The target, a DUF3168 domain-containing protein, has this sequence: MNVAERALQLKNKVFEALETDPALLLLADPANIFELAVPIGIKSKPAYIVVQELDYRTTKWADGKPIKDSAVYQIDVYNDSSCDQILAAVIGVMNRMDFQTGILINDFLKDEGLIRKGRRFEANILI

The starting design, a minibinder of 65 residues, has this one: SYPALREVVRRNAEAVEPSPEKDRLMAEFRRVVAENPGGGPGAEEALRSLIRQLKNLRAEQLAAK

Predicted starting complex, target first:
């Protein structure tokens, strides 16, 4: 399996973990967990969760074979009220997948009337 | 888990408007489940792929409006 195939496998597992988490299911519709961006023309109400793979690369080799990869993800919550409980549940999911929580992103989208709150996440993956 | 992946397929399908493309994806879902009642790595990977295809179809439908 090449690096691109391993990256896709991880991305699919991240989506599965977020979509199946019991705490998140109480707070958000798993159909509103998106890759890269909220689709233009979305008709369902917030909250929205946006998952971005920012980086995926091999970082260690043994005998010319990959043995360790590094992944960087950003996950943003958009909501018309507080994002805090949803983001806390997202952090719980990502930590259980051995991602370390990084920088906070916090914003108010005045034209949309939405609060945006997100976190970066980093993980090492043993192959 | 396999039951959870099957439920997530259904939840994403509920967000997709009726179409021949949706019918094809749901037929594939039914085939995977029928052929793999106990699950397994191949079945789980197929369900993950279906979830992504349903999300992509929804995004395409929204963009066409």
């Amino acid at each position: 399996m090449n690096v691109a195939e391993r990256a896709l496998q991880l991305k699919n597992k991240v989506f599965e973990a977020l979509e199946t988490d019991p705490a998140l299911l109480l707070l958000a519709d798993p159909a509103n967990i998106f890759e890269l961006a909220v689709p233009i023309g979305i008709k369902s109400k917030p909250a929205y969760i946006v998952v971005q793979e920012l980086d995926y690369r091999t970082t260690k080799w043994a005998d010319g074979k990959p043995i360790k990869d590094s992944a960087v993800y950003q996950i943003d919550v958009y909501n018309d009220s507080s994002c805090d409980q949803i983001l806390a549940a997202v952090i719980g999911v990502m930590n259980r997948m051995d991602f370390q929580t990084g920088i906070l992103i916090n914003d108010f989208l005045k034209d949309e009337g939405l609060i945006r709150k997100g976190r970066r996440f980093e993980a090492n993956i043993l192959i | 888990s396999y039951p959870a992946l099957r439920e997530v397929v259904r939840r994403n399908a509920e967000a997709v408007e009726p179409s021949p493309e949706k019918d094809r994806l749901m037929a594939e879902f039914r085939r995977v489940v029928a052929e793999n009642p106990g699950g397994g790595p191949g079945a789980e990977e197929a369900l993950r792929s279906l979830i992504r295809q349903l999300k992509n179809l929804r995004a395409e439908q929204l963009a066409a409006k």

The site includes a target helix bearing N12, F15, E16, E19 and T20, a stretch running from P30 into a short strand, and a loop from P39 to S44. The binder meets it with helix 1, around positions 4 to 12, and helix 3, around positions 48 to 62. All structures and binding outcomes here are computed predictions rather than measurements. Each mutant is a substitution in the binder, made in the best design so far, the parent, and compared with it.

Binder I51, on helix 3, only grazes target E19. Is the I51R mutant likely to gain or lose affinity?

Result: Likely neither; predicted affinity holds, and the parent stays. The arginine lies against target F15 and E19 and forms a salt bridge with the glutamate. An added charge pair need not help, perhaps because both partners must shed water to make it.

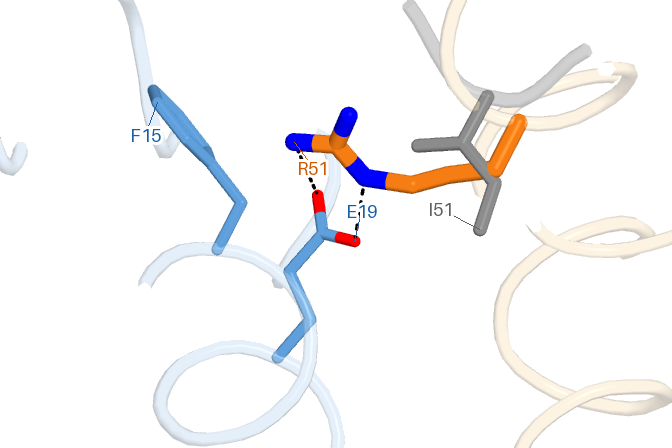
I51R beside target F15 and E19, with the old side chain gray, the new one orange and target residues blue. Dashes in these pictures mark polar contacts in a single prediction; only those that persist from model to model count as bonds in the text.

Binder E45, also on helix 3, makes only glancing contact with target N12. What's the binding verdict on E45S?

Result: Favorable, with stronger predicted binding, so E45S is carried forward. The serine has no lasting contact with the target. Elsewhere, binder L5 gains contact with target T20, binder R58 leaves target F34, and binder R52 loses both its salt bridge to target E35 and its closeness to the like-charged target K11. These mixed changes do not clearly explain the gain.

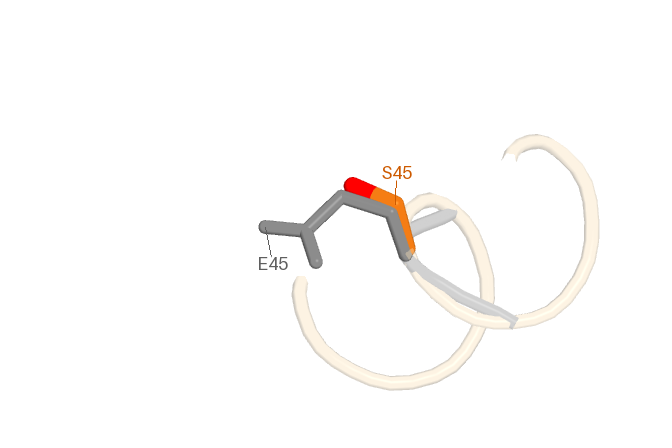
E45S, with the old binder laid onto the new pose and no target residue near enough to draw.

Near the end of helix 3, binder L62 rests on target P39 and I42. Could L62R cost the binder some of its grip?

Result: Yes, the predicted grip loosens sharply, and the leucine stays. No reliable bound arrangement emerges for this mutant. Proline and isoleucine offer a nonpolar surface, which probably suits a leucine much better than a long, charged side chain.

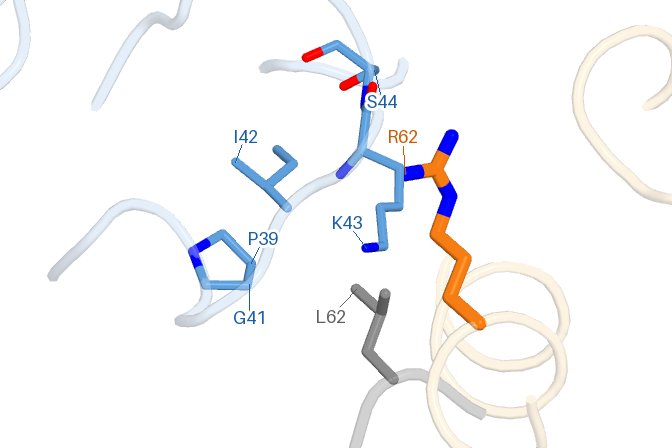
L62R with target P39, G41, I42, K43 and S44.

Binder R58 hydrogen-bonds to target N32 and S44 and to the backbone of target A31. Should we expect R58K to gain or lose affinity?

Result: It is predicted to lose a great deal, and is set aside. The mutant cannot be placed on the target with confidence. Lysine keeps the positive charge, so the likely loss is arginine's broad, flat guanidinium group, which can donate hydrogen bonds to partners spread apart.

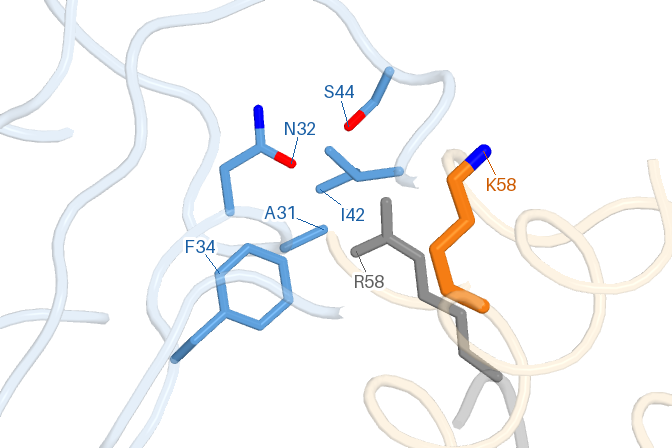
R58K with target A31, N32, F34, I42 and S44.

Binder K55 forms a salt bridge with target E19 and hydrogen-bonds to the target backbone at P30 and I33. What's the verdict on K55R?

Result: Strongly unfavorable, with much weaker predicted binding and no dependable model of the complex. The parent keeps K55. Lysine's compact ammonium tip may fit between the glutamate and the backbone carbonyls better than arginine's wider head.

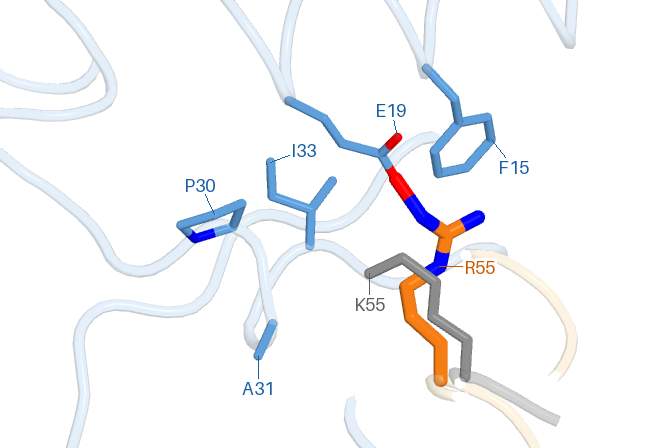
K55R with target F15, E19, P30, A31 and I33.

On helix 1, binder V8 sits against target E19 and P30. Could V8A loosen the binder's hold?

Result: Yes, the computed hold is far weaker, so V8 remains. The mutant's position on the target is uncertain. Alanine lacks valine's branching methyl groups and probably leaves a gap between the target's helix and its P30 loop.

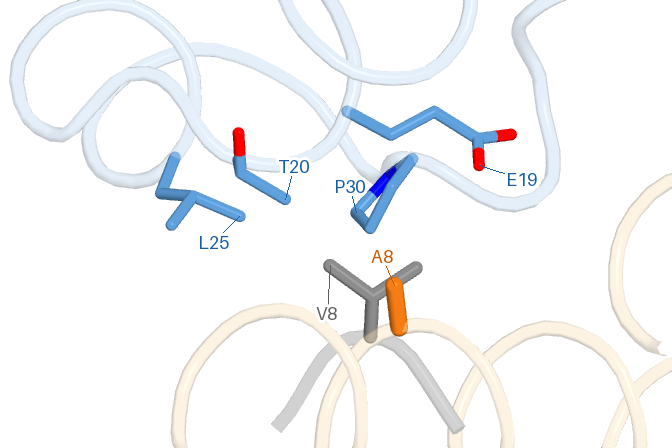
V8A with target E19, T20, L25 and P30.

Binder L5, a turn earlier on the same helix, leans on target T20. Is affinity likely to rise or fall with L5Y?

Result: It is predicted to fall steeply, and the parent stands. There is no trustworthy complex to inspect, but a plausible reading is that tyrosine's long, rigid ring cannot settle against the target helix as leucine does.

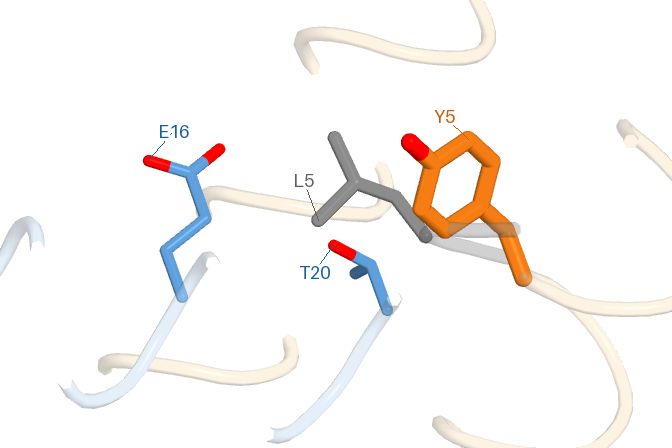
L5Y with target E16 and T20.

Return to binder V8 and its contacts with target E19 and P30. How does binding fare with V8R?

Result: Unfavorably; predicted binding is far weaker, no convincing pose is found, and valine is kept. Arginine could in principle pair with target E19, but it may be too bulky here. With alanine also doing poorly, this position seems to need a side chain close to valine in size.

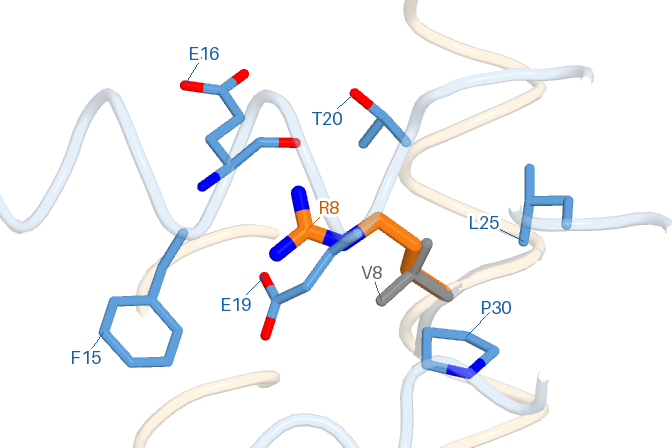
V8R laid onto the parent's pose, with target F15, E16, E19, T20, L25 and P30.

Binder R11 lies against target P30 and, in this parent, forms a salt bridge with target D29. Could R11V cost some grip?

Result: Yes, the modelled grip loosens, and the substitution is dropped. How the mutant sits is unclear. Valine cannot make the salt bridge, which may be helping to hold helix 1 in place in this parent.

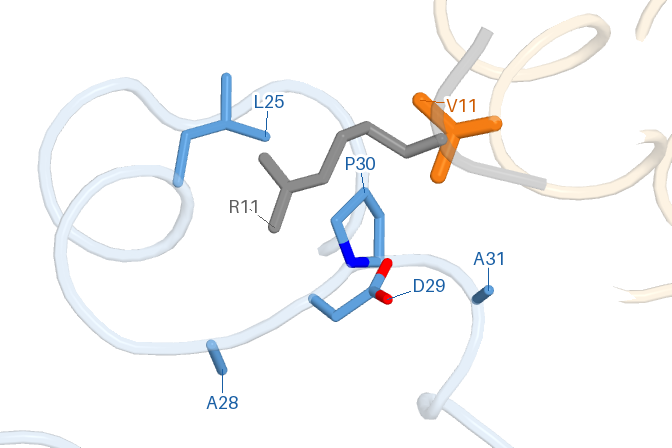
R11V with target L25, A28, D29, P30 and A31.

Consider binder R58 again, with its hydrogen bonds to target A31, N32 and S44. Is R58G likely to gain or lose affinity?

Result: A large loss is predicted, with no well-defined complex, and R58 stays. Glycine removes the side chain that makes those bonds, and its flexibility may also destabilize helix 3.

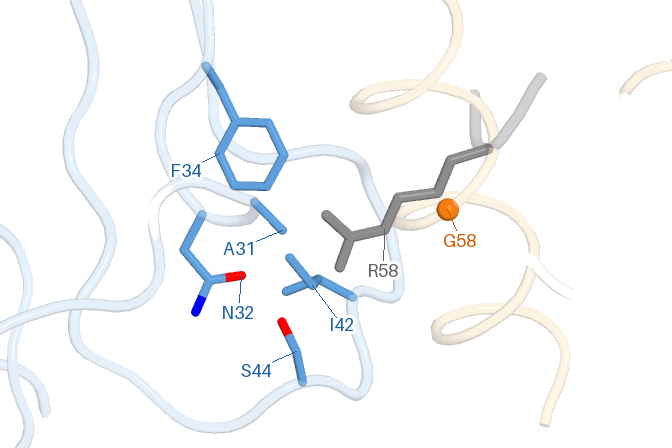
R58G with target A31, N32, F34, I42 and S44.

Binder L62 covers the nonpolar patch formed by target P39 and I42. What's the binding verdict on L62F?

Result: Unfavorable, with far weaker computed binding and no reliable placement, so L62 is retained. Phenylalanine is hydrophobic, yet it fares poorly just as arginine does. Both are larger than leucine, which suggests that size and shape matter against this loop.

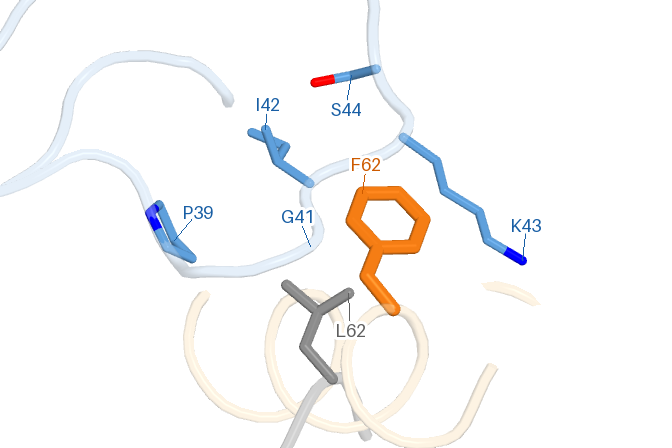
L62F with target P39, G41, I42, K43 and S44.

The binder's own N12, on helix 1, touches target A31. Could N12L weaken its grip?

Result: Yes, the predicted grip weakens, and the parent is unchanged. The leucine still touches target A31, binder R58 now presses on that residue too, and binder R11 gains a hydrogen bond to the backbone of target L25. However, binder A4 leaves target T20, and binder R58 loses its bonds to target N32 and S44. Leucine may nudge the binder out of its preferred seating.

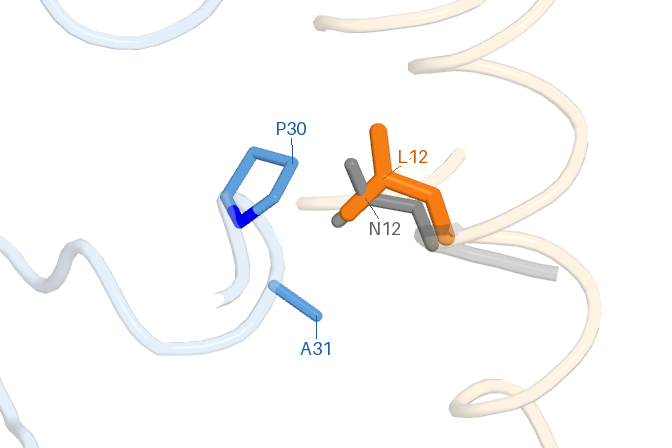
Binder N12L with target P30 and A31.

In the parent, binder R58 still links the target's A31 backbone with N32 and S44. Would you expect R58M to gain or lose affinity?

Result: It is expected to lose affinity, though less severely than the lysine and glycine mutants, and is not kept. Its bound arrangement is uncertain, so contacts cannot explain the milder loss. Methionine is long but cannot donate hydrogen bonds from its side chain, again pointing to the value of arginine's head group.

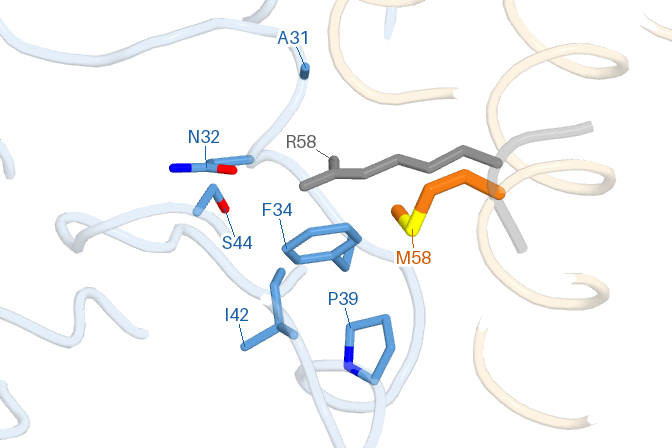
R58M with target A31, N32, F34, P39, I42 and S44.

Back on helix 1, binder N12 sets a polar side chain against target A31. What's the verdict on N12V?

Result: Favorable; predicted binding is stronger, and N12V joins E45S in the parent. Valine rests on target A31, and the other contacts are unchanged. A compact nonpolar side chain probably matches alanine's methyl group without the displacement seen with the longer leucine.

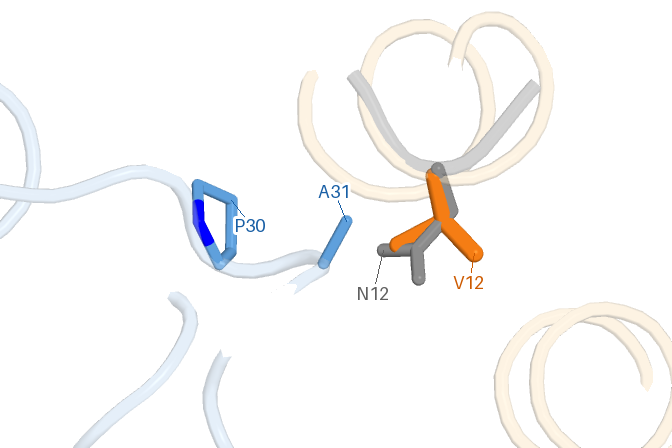
Binder N12V with target P30 and A31.

On helix 3, binder R48 lies along target E16 and forms a salt bridge with it. Could R48H cost the binder some of its hold?

Result: No, the predicted hold tightens greatly, and this mutant becomes the parent. Histidine nestles against target N12 and E16 and hydrogen-bonds to the latter. New hydrogen bonds also join the backbone of binder S1 to target E16 and binder R52 to target N12, while binder A59 meets target P39. Binder L5 and V8 lose contact with target T20, and V8 also leaves target P30. The shorter side chain may let helix 3 seat more snugly, outweighing the lost salt bridge.

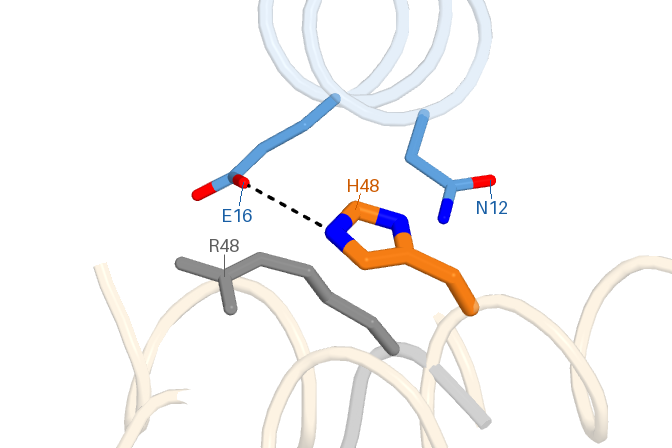
R48H with target N12 and E16.

In this parent, binder R11 touches target P30 but has no salt bridge to target D29. Is R11V now likely to gain or lose affinity?

Result: Likely neither; computed affinity holds, and the parent keeps R11. Valine preserves the contact with target P30. The same substitution was harmful earlier, perhaps because there was then a salt bridge to lose and less support from the rest of the interface.

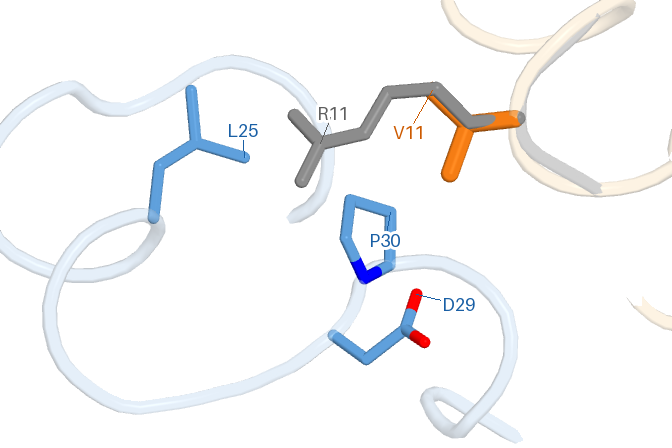
R11V with target L25, D29 and P30.

Stay with binder R11, resting against target P30. How does binding fare with R11K?

Result: No real change is predicted, and the parent stays. Lysine also lies on target P30, while binder K55 loses its contact with target A31. In this background, some hydrocarbon surface against the proline appears to be enough.

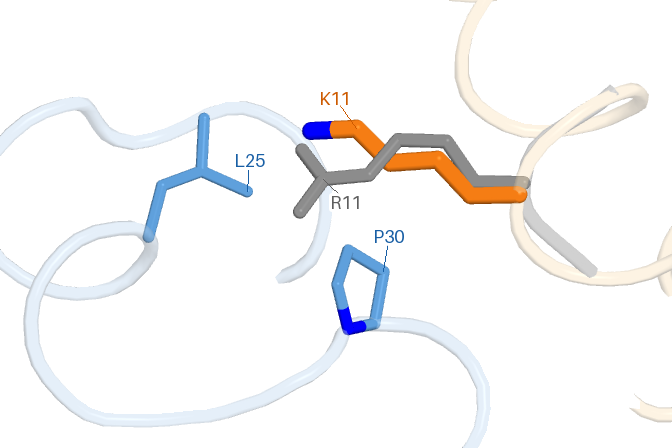
R11K with target L25 and P30.

Binder K55 now touches target A31, alongside its salt bridge to target E19 and its hydrogen bonds to the target backbone at P30 and I33. Could K55R cost this parent some grip?

Result: Yes, the modelled grip loosens, though less drastically than before, and lysine is kept. Arginine makes the same salt bridge and backbone bonds but loses the contact with target A31. Since the polar partners are unchanged, the difference probably lies in how well the side chain fits among them.

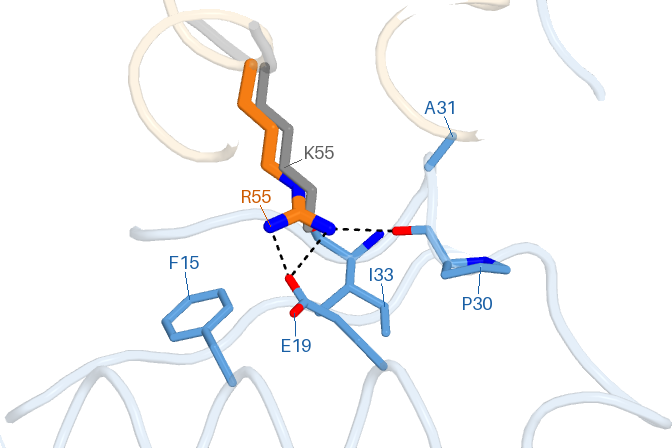
K55R with target F15, E19, P30, A31 and I33.

The best design overall carries N12V, E45S and R48H, and is predicted to bind far better than the start, with a confidently modelled interface. Its sequence is: SYPALREVVRRVAEAVEPSPEKDRLMAEFRRVVAENPGGGPGAESALHSLIRQLKNLRAEQLAAK

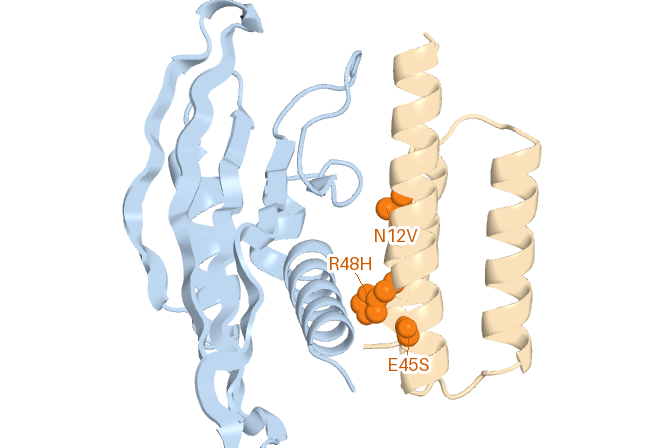
The final complex, with the target pale blue, the binder pale orange and the side chains that differ from the start as orange spheres.

So what does this target want from a binder? On helix 3, the predictions favor histidine at 48 against target N12 and E16, lysine at 55 between target E19 and the backbone of P30 and I33, arginine at 58 reaching target A31, N32 and S44, and leucine at 62 on the loop around target I42. Serine is preferred to glutamate at binder position 45, for reasons the contacts leave open.

On helix 1, they favor nonpolar side chains of modest size: leucine at 5 by target E16, valine at 8 on target E19, and valine at 12 on target A31. Binder position 11 accepts arginine, lysine or valine once V12 and H48 are in place.

The predictions argue against exchanging lysine and arginine at binder positions 55 and 58, or stripping the hydrogen-bonding head from 58. They also disfavor tyrosine at 5, alanine or arginine at 8, leucine at 12, and phenylalanine or arginine at 62. At this site, keeping a residue's charge or hydrophobicity appears to be insufficient unless its size and shape also fit.